Antibody Fv variants against a mannitol-specific PTS EIIB domain

The target is the PTS EIIB type-2 domain of the PTS system mannitol-specific EIICB component from Mycoplasma pneumoniae.

Target sequence: SQVTFVCDAGMGSSTMGAAIFRKELKNQNIEDITVINKAIVDLKDEKVIITISQLYDRVKAKRADATIYTINQFLDKQGYLTIIEKIKNEKN

Starting heavy chain (HC) and light chain (LC), each numbered sequentially: VH: QVQLQESGPGLVKPSQTLSLTCSFSGFSFSTRGVGLGWIRQPSGKGLEWLAHIRSKDKKYYNPSLKSRLTISKDTSKNQVSLKITSVTAADTAVYFCARNDFDKPGDSSWGQGTLVTVSS VL: DIQMTQSTSSLSASVGDRVTITCRASQSVDLLVNWYQQKPGKAVKLLIYWASRLASGVPSRFSGSGSGTDYTLTISSLQQEDFATYFCQQGLLIPVTFGQGTKLEIK

Predicted complex (target, then binder):
Amino acid sequence: SQVTFVCDAGMGSSTMGAAIFRKELKNQNIEDITVINKAIVDLKDEKVIITISQLYDRVKAKRADATIYTINQFLDKQGYLTIIEKIKNEKN
Amino acid sequence: QVQLQESGPGLVKPSQTLSLTCSFSGFSFSTRGVGLGWIRQPSGKGLEWLAHIRSKDKKYYNPSLKSRLTISKDTSKNQVSLKITSVTAADTAVYFCARNDFDKPGDSSWGQGTLVTVSS
Amino acid sequence: DIQMTQSTSSLSASVGDRVTITCRASQSVDLLVNWYQQKPGKAVKLLIYWASRLASGVPSRFSGSGSGTDYTLTISSLQQEDFATYFCQQGLLIPVTFGQGTKLEIK
């Protein structure tokens, strides 16, 4: 499955969150989740999205049918752990 | 070694279109994460971000200027161009080309800038 | 738009001094702050990215800190080549915006 980190400016801010999330997946030996990052304007058919609270409304407007998780900041490791658990439970 | 060189007309008359070119070397624009953007600085003033283009031809514009800006790339010539229509004296500035890499955010390079003066 | 404010436009210091330059964002920018050095006639140089990460090739006397809306650049022992103008920049939201700059001058 795929999880997409979404930023606004395309200046690499979603890359920071994606890197932390990938590290946590590796720490938990989770190998079936592909992590990518995109700017809002690049969204098309993504099903699972992680973004910051400031961007939620704009991401929702573009991807109304996606599952959108929010975090307060891209360095939010605990937020990522919570999201990983939610994703695992939904696959069951 | 990454190199960026801006070129422009130097002097442009009001109401004309300003065309700028950034010639680059030392990296591939087709690399994921790479982007090139334009920033300007009027004399004695701060920096203003104008536009940014990425490898898949995705374009981002400053909303306050979007109707006047066109950014484009020509990878066969290793060039990125910016056009600004209907210029006024407020468009007089040093124009910089800058490279960033979304996958390596500490890897940023700027050109030395080119002065464009809008005067009749 | 997110405004980035550098309240000090000019700062005088001597070689060897510890210098701190501040930057305030009009809303939280989630550590997505870069610091740049500008000298006349030279390419602008990235010093700090993601608020606190040192860019490649930048001397360790430069450091960055902050969170939320308040960010700082520190030069621990000022060198002759550090006299320049310093800009903060947020990369969280379009349009990308910069502080007005702080010019560091010889006392």

All structures and outcomes described here come from a structure prediction model, and binding has not been measured.

The first design combines HC Lys58Ser, HC Tyr60Asp and LC Leu32Ile. In the starting CDR-H2, the lysine forms a salt bridge with target Asp42 and the tyrosine lies against target Ala39 and Val41. In CDR-L1, the leucine contacts target Ser13 and Phe74. The design ranks higher than the start, and all three edits are carried forward. HC Ser58 hydrogen-bonds to Asp42 and touches Val41, HC Asp60 retains only Val41, and LC Ile32 retains only Ser13. HC Phe102 also reaches target Lys38. Shorter side chains may let CDR-H2 settle against the helix bearing Val41 and Asp42, but no single edit can be credited.

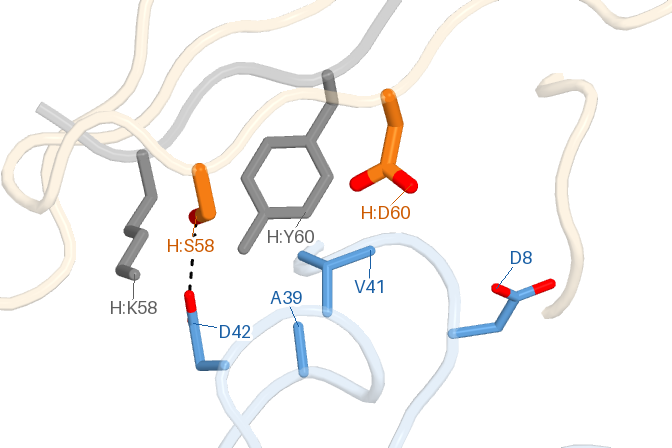
HC Tyr60Asp and HC Lys58Ser are shown with old side chains in gray, new ones in orange, and target Asp8, Ala39, Val41 and Asp42 in blue. Each close-up shows one of several predicted models, with close polar atoms joined by dashes; the description keeps to bonds found in a majority of the models.

LC Ile94Val shortens a CDR-L3 residue that rests on target Asp8 and Ala9 and hydrogen-bonds to Asp8 through its backbone. The design ranks level with the best design so far, so isoleucine stays. Valine makes the same contacts, which suggests that the extra methyl group of isoleucine adds little against this target loop.

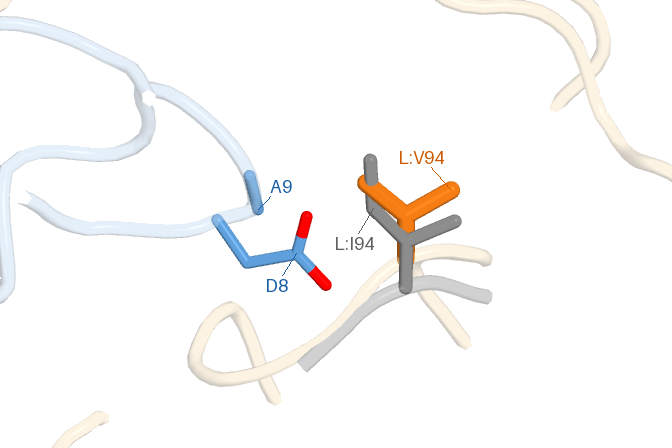
LC Ile94Val is shown beside target Asp8 and Ala9.

HC Arg54Phe replaces a CDR-H2 arginine that forms a salt bridge with target Asp42. The edit is computed to be unfavorable and is dropped. The phenyl ring contacts target Gly10, Ala39 and Val41, but it offers neither a charge nor a hydrogen-bond donor. This site probably suits a flexible polar side chain better than a rigid nonpolar one.

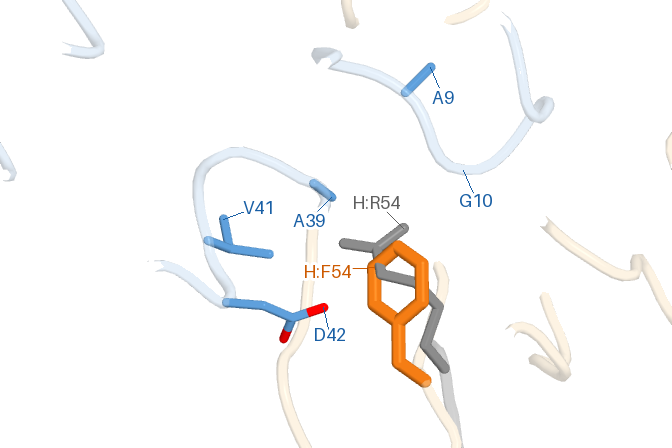
HC Arg54Phe is shown with target Ala9, Gly10, Ala39, Val41 and Asp42.

HC Asp60Ser removes the charge from a CDR-H2 residue lying against target Val41. The ranking is essentially unchanged, and aspartate is retained. Serine only grazes Val41, and the hydrogen bond from LC Asp30 to the backbone of target Phe74 is lost. The carboxylate at HC position 60 therefore seems dispensable.

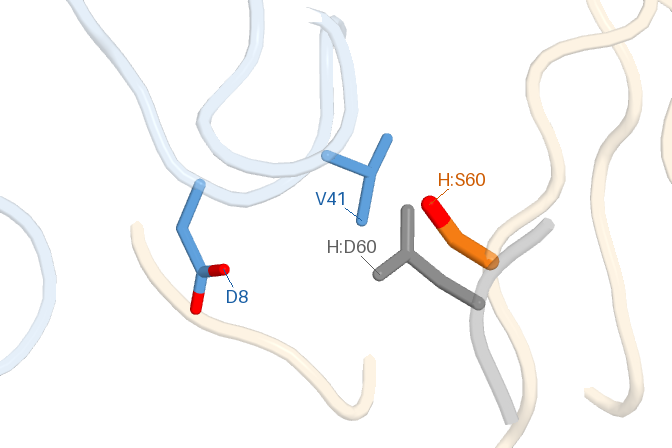
HC Asp60Ser is shown near target Asp8 and Val41.

HC Asp60Glu keeps the charge at that position and lengthens the side chain that meets target Val41. It is computed to be neutral and is not adopted. Glutamate still touches Val41 but comes close to the like charge of target Asp8. Any repulsion is apparently small, or is offset by the contacts that rearrange elsewhere.

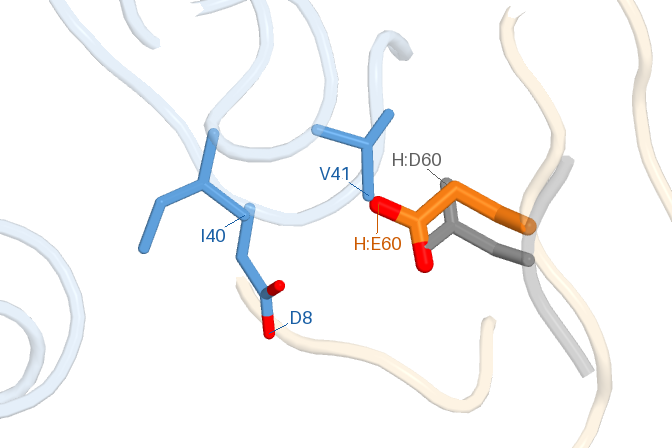
HC Asp60Glu is shown with target Asp8, Ile40 and Val41.

HC Phe102Thr alters a CDR-H3 residue that spans target Cys7, Gly10, Gly12, Asn37 and Lys38 and hydrogen-bonds through its backbone to target Thr15. The design ranks about the same, and phenylalanine stays. Threonine keeps both glycine contacts and the backbone bond, so the wider reach of the ring may matter little. The salt bridge between HC Arg54 and target Asp42 also disappears without evident cost, suggesting that the arginine's value does not rest on that pairing alone.

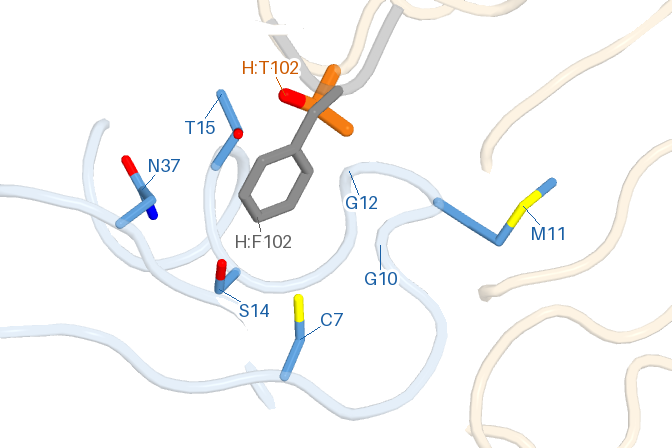
HC Phe102Thr is shown among target residues including Cys7, Gly10, Gly12, Thr15 and Asn37.

The next design combines LC Asp30Arg, LC Leu31Trp and LC Val96Tyr. In CDR-L1, the aspartate contacts target Gln73 and Phe74 and hydrogen-bonds to the Phe74 backbone, while the leucine meets target Leu75. The valine, in CDR-L3, only brushes target Ala9 and Met11. Together the edits are predicted to destabilize the complex greatly, and none is kept. No reliable binding arrangement emerges, so new contacts cannot be assigned. Three larger side chains, one with reversed charge, may overcrowd the LC side of the interface, although their effects cannot be separated.

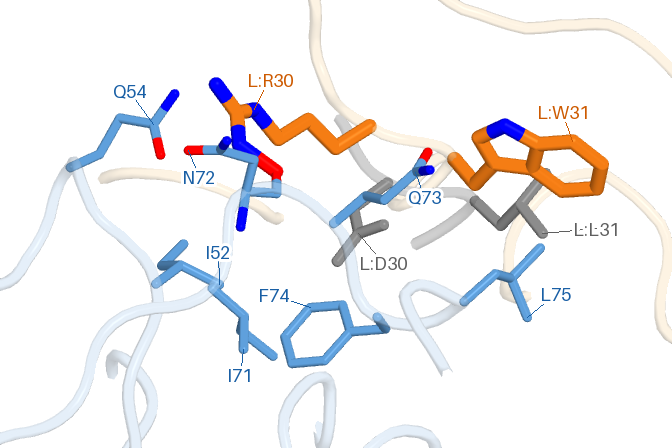
LC Asp30Arg and LC Leu31Trp are shown with target residues including Gln73, Phe74 and Leu75.

LC Gly91Ala adds a methyl group to a CDR-L3 glycine that makes only glancing contact with target Ala9 and Met11. The design ranks neither higher nor lower, and glycine remains. Alanine touches Met11, so there appears to be room for a small side chain, though filling it brings no clear benefit.

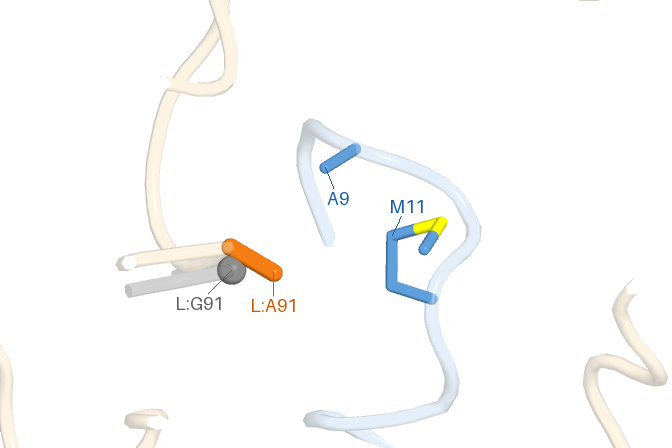
LC Gly91Ala is shown beside target Ala9 and Met11.

HC Asp60Phe puts an aromatic ring in place of the aspartate next to target Val41. This design ranks slightly better and becomes the best design so far. The ring covers target Ala9 and Ala39 as well as Val41, while HC Phe102 loses contact with target Gly12 and Lys38. A hydrophobic side chain plausibly suits this small nonpolar patch, but the advantage is modest.

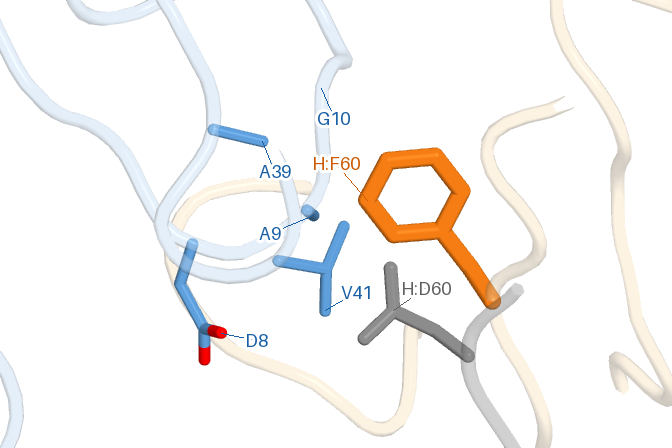
HC Asp60Phe is shown with target Asp8, Ala9, Gly10, Ala39 and Val41.

LC Ser28Thr modifies a CDR-L1 serine that scarcely reaches target Gln54. Predicted stability is about the same, and the edit is left out. Threonine is just as marginal a partner for Gln54, as expected of a position at the rim of the interface.

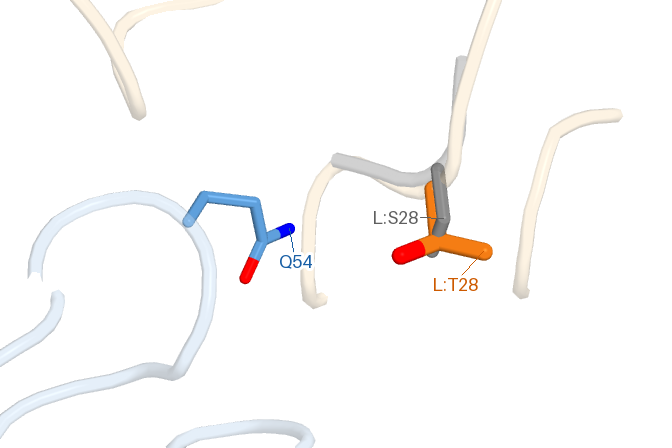
LC Ser28Thr is shown near target Gln54.

LC Ile94Val is now made in the design carrying HC Phe60, where the isoleucine still contacts target Asp8 and Ala9. Again the ranking holds steady, and isoleucine is retained. Valine preserves both contacts and the backbone hydrogen bond to Asp8, so the two branched side chains look interchangeable in either background.

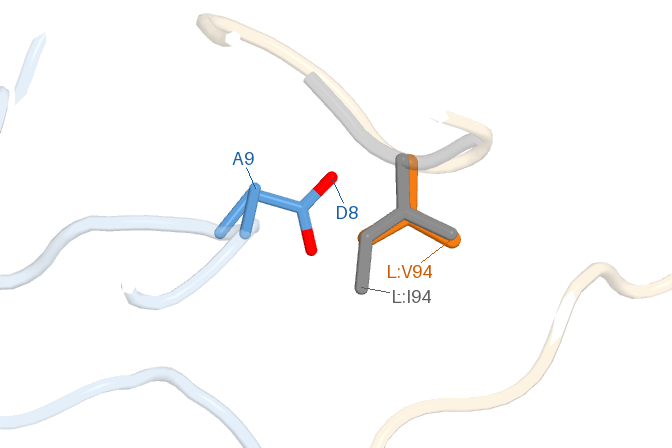
LC Ile94Val is shown with target Asp8 and Ala9.

HC Asp107Phe changes a CDR-H3 aspartate that has no consistent contact with the target. The edit is predicted to stabilize the complex greatly and is carried forward. The new ring lies against target Met11, which HC Asn100 now touches too. HC Arg54 gains a hydrogen bond to the backbone of target Ala9, while HC Phe102 regains target Lys38 but loses its backbone bond to target Thr15. Methionine pairs well with aromatic rings, and the likely reason for the gain is that Met11 now has a nonpolar wall where a charged group used to be.

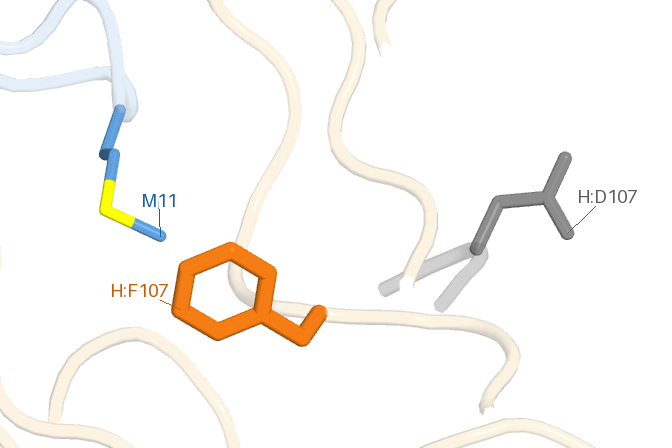
HC Asp107Phe is shown beside target Met11, with the old binder laid onto the new pose.

HC Phe60Ser removes the ring that, in the best design so far, rests on target Ala39 and Val41. The two designs rank alike, and phenylalanine stays. Serine hardly reaches Val41, and LC Val96 gains contact with target Met11. The packing at HC position 60 thus appears to be a minor contribution, at least with HC Phe107 present.

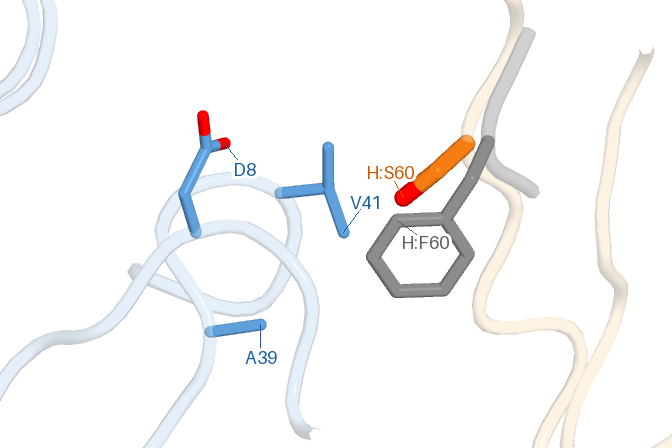
HC Phe60Ser is shown with target Asp8, Ala39 and Val41.

HC Ser58Arg puts a long, positive side chain where serine hydrogen-bonds to target Asp42. The design ranks lower and is set aside. Arginine forms a salt bridge with Asp42 and leans on target Val41, while HC Phe60 loses target Ala39. These contacts do not readily explain the result. One possibility is that the ion pair fails to repay the cost of confining a long side chain, which would fit the earlier gain when lysine was replaced alongside other edits.

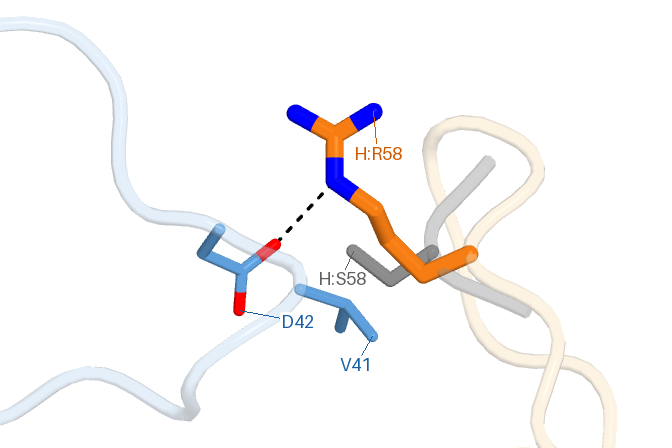
HC Ser58Arg is shown beside target Val41 and Asp42.

LC Gly91Leu introduces a branched side chain at the glycine that lightly touches target Ala9 and Met11. The edit is computed to be strongly unfavorable and is discarded. Leucine contacts Met11, but the binder shifts on the target. HC Arg54 trades its bond to the Ala9 backbone for a salt bridge with target Asp42, HC His52 engages Ala9 and Met11, and HC Phe102 leaves target Cys7 and Lys38. Since alanine is tolerated in an earlier background, leucine probably exceeds the space available beside Met11.

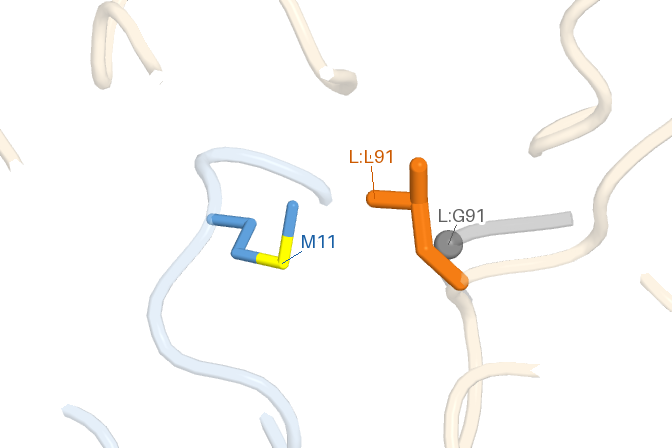
LC Gly91Leu is shown beside target Met11.

LC Ile32Glu places a carboxylate at the CDR-L1 position that rests against target Ser13. The design ranks far worse, so isoleucine is kept. Glutamate hydrogen-bonds to both the side chain and backbone of Ser13 and touches target Met11. Meanwhile, HC Arg54 loses its bond to target Ala9, and HC Phe102 loses target Lys38 and Ala39. The new hydrogen bonds probably cannot compensate for stripping water from a charge so close to the methionine.

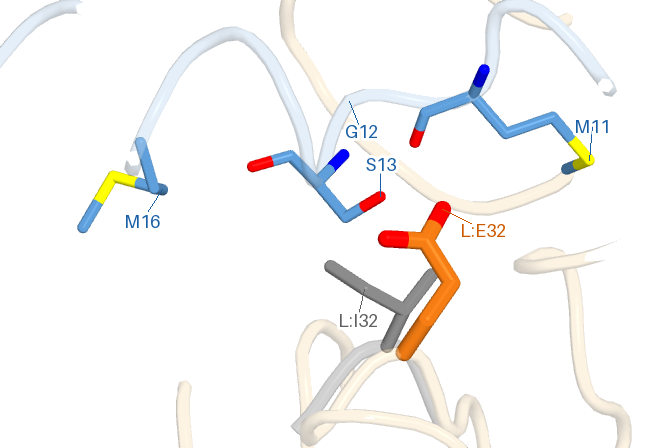
LC Ile32Glu is shown with target Met11, Gly12, Ser13 and Met16.

The best design overall differs from the start by HC Lys58Ser, HC Tyr60Phe, HC Asp107Phe and LC Leu32Ile. It ranks far higher than the start, and its interface is predicted with confidence.

Final sequences: VH: QVQLQESGPGLVKPSQTLSLTCSFSGFSFSTRGVGLGWIRQPSGKGLEWLAHIRSKDSKFYNPSLKSRLTISKDTSKNQVSLKITSVTAADTAVYFCARNDFDKPGFSSWGQGTLVTVSS VL: DIQMTQSTSSLSASVGDRVTITCRASQSVDLIVNWYQQKPGKAVKLLIYWASRLASGVPSRFSGSGSGTDYTLTISSLQQEDFATYFCQQGLLIPVTFGQGTKLEIK

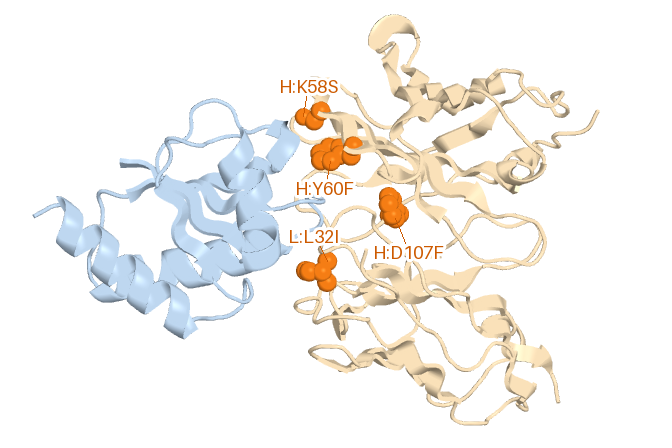
The whole final complex is shown with the target in pale blue, the binder in pale orange, and side chains that differ from the start as orange spheres.

The predictions favor, above all, a snug, uncharged setting for target Met11, with an aromatic ring at HC position 107, glycine or alanine at LC position 91, and an aliphatic residue at LC position 32. In CDR-H2 they prefer arginine to phenylalanine at position 54, where it can hydrogen-bond to the target Ala9 backbone, and serine to arginine at position 58, facing target Asp42. HC position 60 is permissive, with at most a slight preference for phenylalanine. HC position 102 accepts phenylalanine or threonine, and LC position 94 accepts isoleucine or valine.

The modelled interface also includes hydrogen bonds from HC Asp103 to target Gly10 and Thr15 and from LC Asp30 to target Phe74. Nonpolar LC Leu31, Trp50, Leu92 and Leu93 cover target Met16, Ile52, Leu55, Phe74 and Leu75. None of these binder residues is varied alone, so their individual importance is uncertain. The predictions disfavor bulk at LC position 91, a negative charge at LC position 32, and enlarging LC positions 30, 31 and 96 together. Extra hydrogen bonds or salt bridges do not in themselves raise predicted affinity for this target.